# Side-chain swaps in a nanobody against a Marinobacter response regulatory protein

The target is a response regulatory domain-containing protein from Marinobacter.

Target sequence, possibly a single domain of the protein: MDGHSILVVEDNPDDQVLAVRALKSASENSPVIVKEDGQEALDFLFGNDARQPCKDLDSLGLVLLDVKLPKVSGLEVLKGIRSSPLTNWLPVVMVTSSDEPADLLNAYRLGANSFITKSINYREFTEQMKLLARYWLFVNKVPKAGAVRSL

Starting nanobody (VHH), numbered sequentially rather than by an antibody scheme: QLQLVESGGGLVQAGGSLRLSCTASGRVFFMGWFRQGPGKEREFVASISMIVGTTYYADSVKGRFTISRDNAKNTLYLQMNSLKSEDTAVYYCAKVYVSVSSNGSSLDITVDVWGKGTRVTVSS

The two are predicted to dock like this:
């Protein structure tokens, strides 16, 4: 059985480690790919040629995206994801420390699937990550990459 | 090494128009134009998302300048209309990073790579 991979875009190294550990505990067969800023996320998703997206995209089942990122903001990354028919189907969950009402509204208007405020409590944060993996990878269904490219 | 090559600068009379071009040697997600007038620091003019097409303009050029792109040619354009003597500057193409503040009220644009620049002179 092929596990869908998870892209985590997070600049805080402590949150990266906690998220990876929790996600792998909930889905041992799901690779977790970490990018540290919005530019790295765009490079991964679109590569050097927008017409030939990265092959790792074929197995991607979930994007966990912080709003506040170095270089390119998470909202700009989200805009990019939703602007291409090759990626506009991806589940994108905003996972951020921001509780500003404008960020929540803007994320949904731009097409986020969900928005989660990070818990400062490590146990709760771990349970948030496990919940996201369980639902988005095992309950939610995504189109297969072949079907997306053929449309 | 990404290279940015500007062209299209020159001498133009006030009220006139000029179109600048910039060709990038590789894939770029955000590009912009900056300018440096005599005795001034470089200042932002306009930027565009090459993927999405979203544009941002400095207040001083809104309504007069139009930024655009041609992804097939990997090329950025700046159409400058209703030129004023204050627009006299060296114009630089740039690869940029775009970050919107968390409250949505401010736009932070950071330059990664500069072009060589092209001179625009607006005569009265």
């Amino acid at each position: 059985m092929d596990g869908h991979s998870i892209l985590v875009v997070e600049d805080n190294p402590d949150d990266q480690v906690l998220a990876v550990r929790a996600l792998k505990s909930a889905s041992e067969n799901s690779p977790v790919i970490v990018k540290e800023d919005g530019q790295e996320a765009l490079d991964f998703l679109f590569g050097n040629d927008a017409r030939q997206p990265c092959k790792d995209l074929d197995s991607l089942g979930l994007v966990l995206l912080d709003v506040k990122l170095p270089k390119v903001s998470g909202l700009e990354v989200l805009k990019g994801i939703r602007s291409s028919p090759l990626t506009n189907w991806l589940p994108v969950v905003m996972v951020t420390s921001s509780d500003e009402p404008a960020d929540l509204l803007n994320a949904y208007r731009l097409g986020a699937n969900s928005f989660i405020t990070k818990s400062i409590n490590y146990r709760e944060f771990t349970e948030q990550m496990k919940l996201l993996a369980r639902y988005w990878l095992f309950v939610n269904k995504v189109p297969k990459a072949g079907a997306v490219r053929s449309l | 090494q990404l290279q940015l090559v500007e062209s299209g600068g020159g001498l133009v009379q006030a009220g006139g128009s000029l179109r600048l071009s910039c060709t990038a040697s590789g894939r770029v997600f955000f590009m912009g134009w900056f300018r440096q007038g005599p005795g001034k620091e470089r200042e932002f003019v306009a930027s565009i998302s090459m993927i999405v097409g979203t544009t941002y303009y400095a207040d001083s050029v809104k309504g007069r300048f139009t930024i655009s792109r041609d992804n097939a040619k990997n090329t950025l354009y700046l159409q400058m209309n209703s030129l004023k003597s204050e627009d006299t500057a060296v114009y630089y193409c740039a690869k940029v990073y775009v970050s919107v503040s968390s409250n949505g009220s401010s736009l932070d644009i950071t330059v990664d790579v500069w072009g060589k620049g092209t001179r625009v002179t607006v005569s009265s």

All complexes described here are computed models, and the outcomes drawn from them are predictions, not measurements.

## 1. F30L and T110G

The nanobody mutant carrying F30L and T110G scores below the starting sequence, which remains the working design. Binder F30 rests against target V72, while T110 has no lasting contact with the target. With both swaps, the model finds no reliable placement for the nanobody. Loss of the aromatic ring is the likelier cause, but glycine may also loosen the backbone, and the two effects cannot be separated.

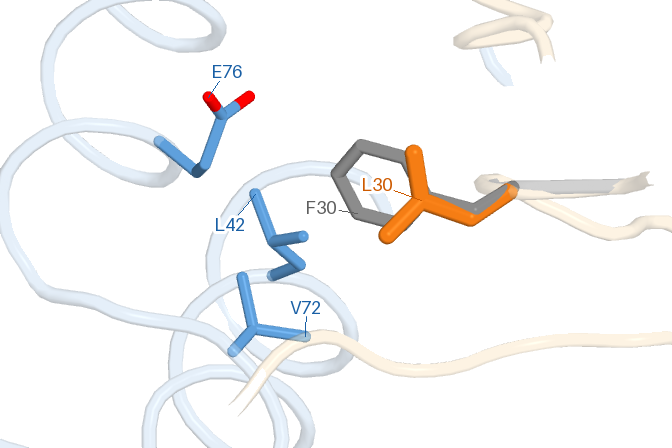
F30L is overlaid on the earlier pose near target L42, V72 and E76, with the old side chain gray, the new one orange and target residues blue. Dashes in these pictures mark polar contacts in a single prediction; the text goes by what most predictions agree on, which may be fewer bonds.

## 2. V52L

Predicted binding is reduced by V52L, and valine stays. Binder V52 lies against target K79, a residue whose long hydrocarbon stem can pair with a small nonpolar group. Leucine is also nonpolar, yet the mutant has no dependable binding pose. Its longer reach and different branching may suit this spot poorly.

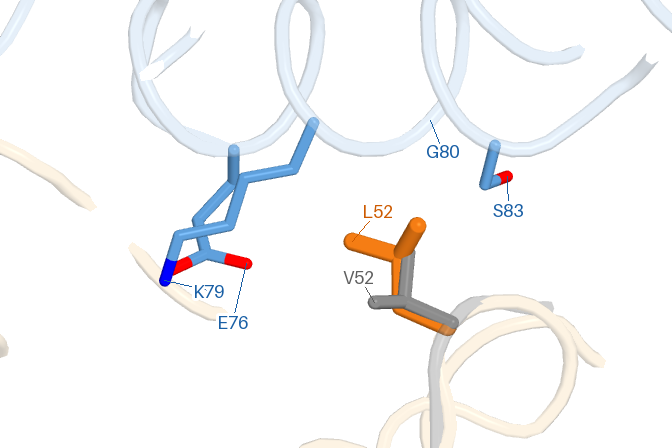
V52L is superimposed on the earlier pose beside target E76, K79, G80 and S83.

## 3. Y56T and V98Y

Together, Y56T and V98Y score below the working design, and both are dropped. Binder Y56 only grazes target E76 and K79, and binder V98 sits against E76. The mutant cannot be placed with confidence. A tyrosine at 98 might crowd the helix bearing E76, or a threonine at 56 might fall short of it, but neither swap is tested alone.

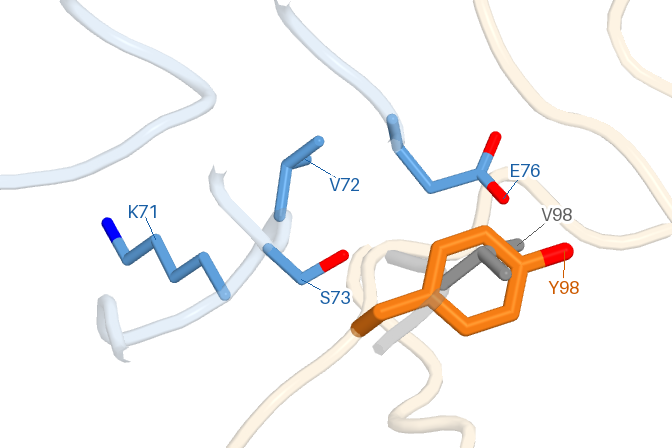
V98Y is drawn on the earlier pose with target K71, V72, S73 and E76.

## 4. Y97L

Y97L reduces predicted binding and is not kept. Binder Y97 spans Q39, on a target helix, and K71 and V72, on a target loop. With leucine, the modeled complex becomes uncertain. Hydrophobicity alone seems insufficient here, perhaps because a branched side chain cannot cover the same surface as a broad, flat ring.

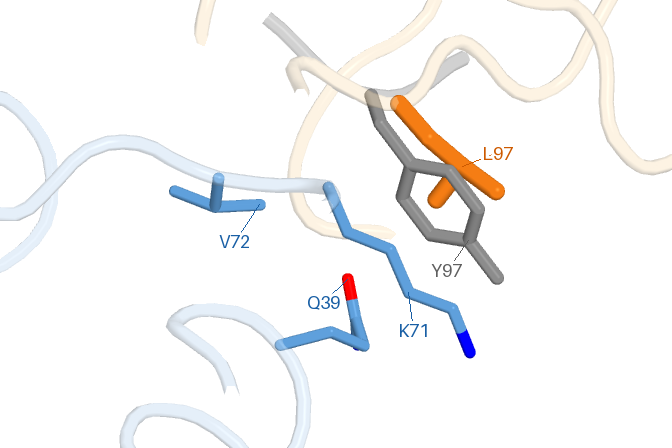
Y97L is overlaid on the earlier pose among target Q39, K71 and V72.

## 5. Y97D

The Y97D mutant also scores below the working design, so tyrosine remains. Aspartate could in principle pair with target K71, but no convincing pose emerges to replace the packing against Q39, K71 and V72. Since a nonpolar and a charged replacement both lose ground, the size and shape of tyrosine are probably what this position needs.

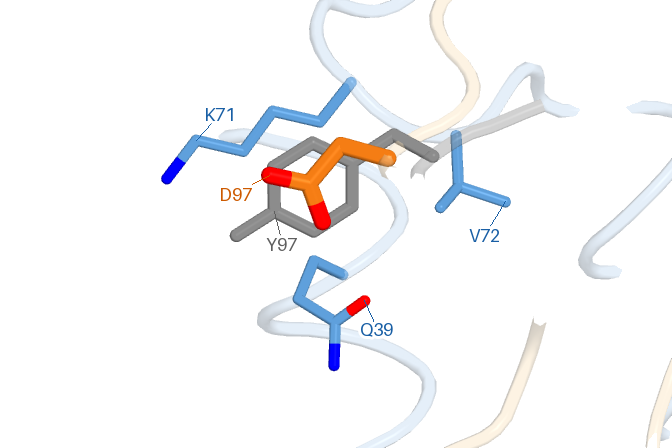
Y97D appears on the earlier pose next to target Q39, K71 and V72.

## 6. F29V and F30M

With F29V and F30M, predicted binding is reduced, and the working design keeps both phenylalanines. Binder F29 lies along a target helix, touching Q39, L42, D43 and F46, while F30 covers target V72. The mutant has no well-defined position on the target. A short valine and a flexible methionine plausibly fill this partly nonpolar patch less well than rigid rings, although the share due to each swap is unknown.

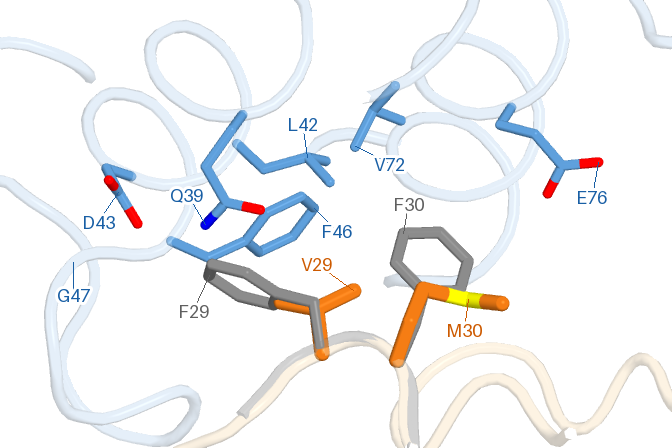
F29V and F30M are superimposed on the earlier pose near target Q39, L42, D43, F46 and V72.

## 7. V100T

V100T scores far above the working design and takes its place. Binder V100 only brushes target S73 and E76, whereas T100 forms a backbone hydrogen bond with S73. Elsewhere, binder R27 gains a hydrogen bond to the backbone of target N48.

Threonine has nearly the shape of valine, with a hydroxyl in place of one methyl group. That polarity probably sits more comfortably beside serine and glutamate, letting the binder loop settle against the target. The new R27 contact suggests that the adjustment extends across the interface.

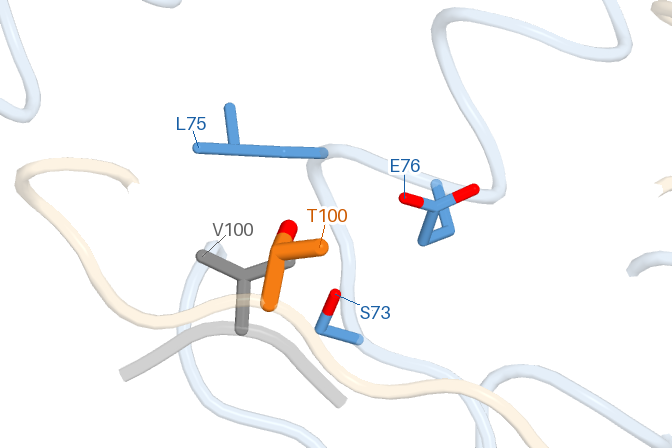
V100T is shown with target S73, L75 and E76.

## 8. I51L

Predicted binding is improved by I51L, which joins T100 in the working design. Binder I51 touches target F46, and leucine keeps that contact while also reaching target G80. The two side chains are isomers, so shape is the likely explanation. Leucine branches farther from the backbone and may better fill the space that glycine leaves on the helix surface.

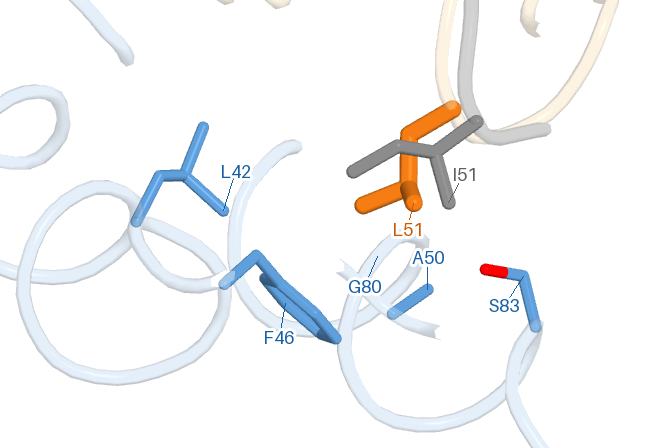
I51L is seen beside target L42, F46, G80 and S83.

## 9. K95L

The K95L mutant scores below the working design and is set aside. Binder K95 makes glancing contact with target Q39, and leucine has no persistent contact at all. So faint an interaction hardly explains the result, and the charge of lysine may matter in some indirect way.

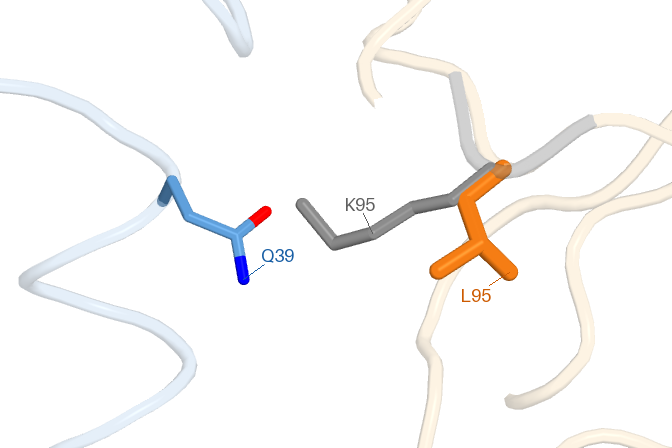
K95L is shown near target Q39.

## 10. L51S

L51S greatly reduces predicted binding, and leucine is retained. Where binder L51 nestles against target F46 and G80, the serine mutant yields no trustworthy pose. A small, polar side chain offers little surface to a phenyl ring, so the loss suggests that nonpolar bulk at 51 helps anchor the nanobody.

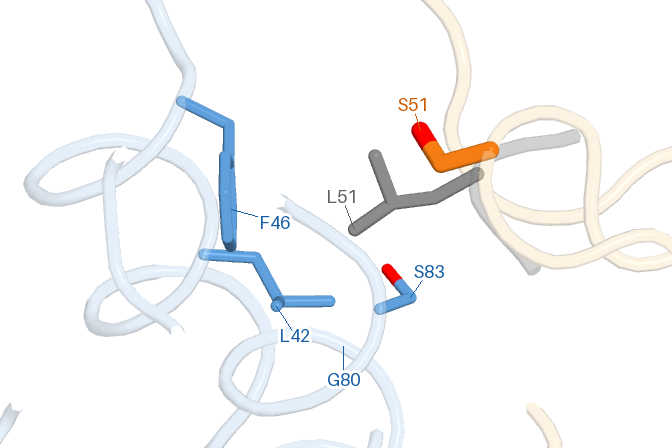
L51S is laid over the earlier pose with target L42, F46, G80 and S83.

## 11. S102H

S102H leaves predicted binding essentially unchanged, and the working design stays as it is. Binder S102 rests against target E100, hydrogen-bonds to D103 and makes a backbone hydrogen bond with N106. Histidine instead leans on target A102 and D103. Packing by the larger ring appears roughly to offset the lost hydrogen bonds.

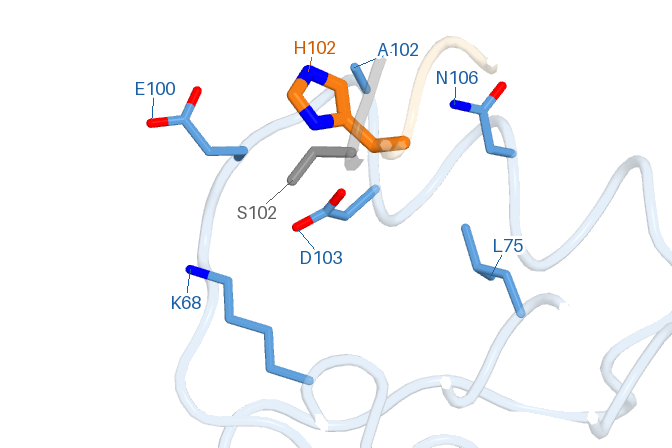
S102H is shown among target E100, A102, D103 and N106.

## 12. R27E

With R27E, the mutant scores far below the working design, so arginine stays. In the working design, binder R27 now hydrogen-bonds to the backbone of target F46, whereas glutamate merely skims target N48. The backbone hydrogen bonds from binder V98 and T100 to target S73 disappear as well.

Arginine can donate a hydrogen bond to a backbone carbonyl, which a charged glutamate cannot, and nearby target D49 may repel the new negative charge. The losses at S73 suggest that the whole nanobody shifts as a result.

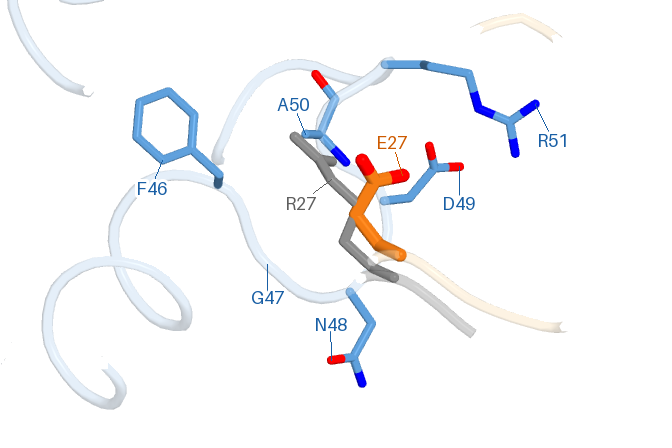
R27E is drawn with target F46, G47, N48 and D49.

## 13. S102H and N103G

Pairing S102H with N103G improves predicted binding, and both swaps enter the working design. Beforehand, binder S102 engages target E100, D103 and N106, while binder N103 has only marginal contact with target A102 and N106. Afterward, H102 makes a backbone hydrogen bond with E100, and G103 makes backbone hydrogen bonds with D103 and N106.

Because S102H alone is neutral in the same background, the gain points to N103G, either by itself or in concert with histidine. Glycine allows backbone angles that other residues resist, which may let the main chain approach the target helix more closely.

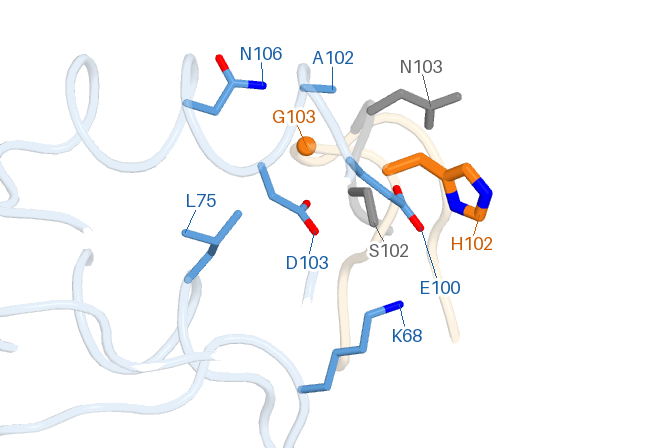
S102H and N103G appear beside target E100, A102, D103 and N106.

## 14. F30Y and K95H

The combination of F30Y and K95H scores far below the working design and is not carried forward. Binder F30 touches target L42 and V72 at this stage. Tyrosine keeps V72 and gains a hydrogen bond to target E76, but loses L42. Binder H95, like lysine, scarcely reaches target Q39.

The hydroxyl may draw the ring away from its nonpolar seat, though position 95 could also be responsible, since K95L alone is unfavorable. In either case, a new hydrogen bond does not guarantee a better prediction.

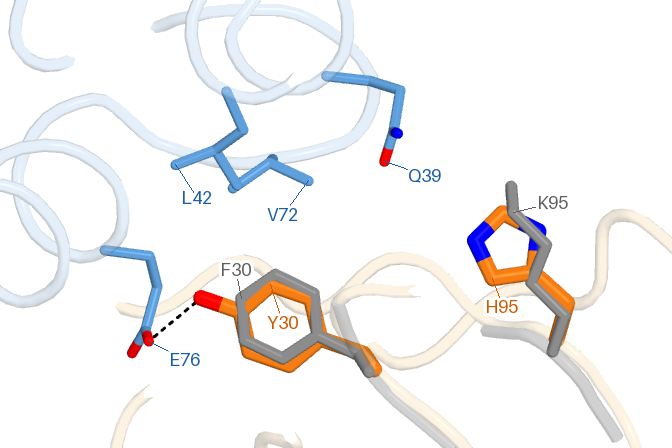
F30Y and K95H are shown with target Q39, L42, V72 and E76.

## 15. L51I

Predicted binding is sharply reduced by L51I, and leucine remains. In this background both side chains contact only target F46, so the contacts do not account for the drop. Its direction agrees with mutant 8, again suggesting that the site prefers the branching of leucine.

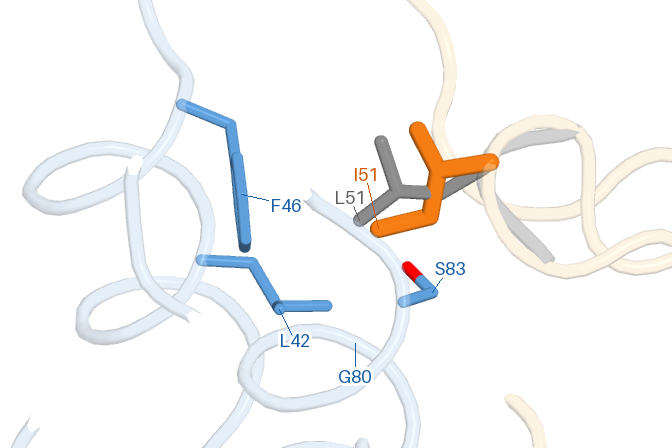
L51I is seen near target L42, F46, G80 and S83.

## The final design and what the target favors

The best design of the series carries V100T, I51L, S102H and N103G. It scores far above the starting nanobody, and its interface is modeled with confidence.

Final sequence: QLQLVESGGGLVQAGGSLRLSCTASGRVFFMGWFRQGPGKEREFVASISMLVGTTYYADSVKGRFTISRDNAKNTLYLQMNSLKSEDTAVYYCAKVYVSTSHGGSSLDITVDVWGKGTRVTVSS

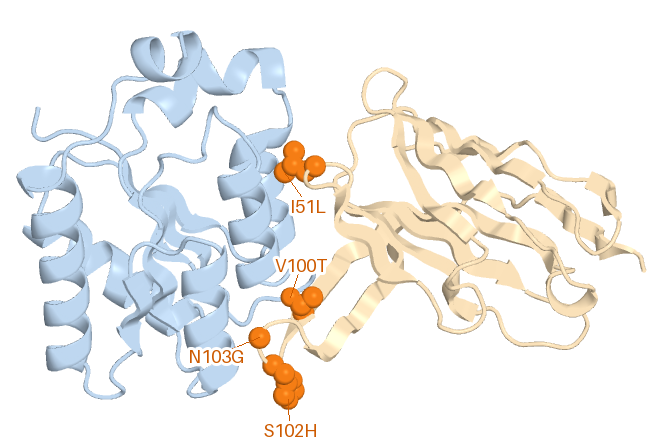
The final complex shows the target in pale blue and the binder in pale orange, with side chains that differ from the start as orange spheres.

The predictions favor aromatic and aliphatic cover for the target surface around L42, F46 and V72. On the binder, that means phenylalanines at 29 and 30, though these are varied only in double mutants, and leucine at 51 rather than isoleucine or serine. Tyrosine at 97, spanning target Q39, K71 and V72, is preferred to leucine or aspartate, and a compact valine at 52 suits target K79 better than leucine does.

Around this patch, the models favor hydrogen bonds, many involving the backbone. Binder R27 bonds to the main chain of target F46 and lies against D49. Binder V98 pairs backbone to backbone with target S73, the small polar T100 bonds to S73 and E76, and Y56 bonds to E76 and K79. Glycine at 103, alongside H102, ties the binder loop to target E100, D103 and N106.

The predictions argue against trimming the aromatic side chains, placing an acid at 27 or 97, giving up nonpolar bulk at 51, or replacing K95 merely because its contact looks slight. They also counsel care with conservative swaps, since one hydroxyl at 100 or one shifted branch at 51 can change predicted binding greatly.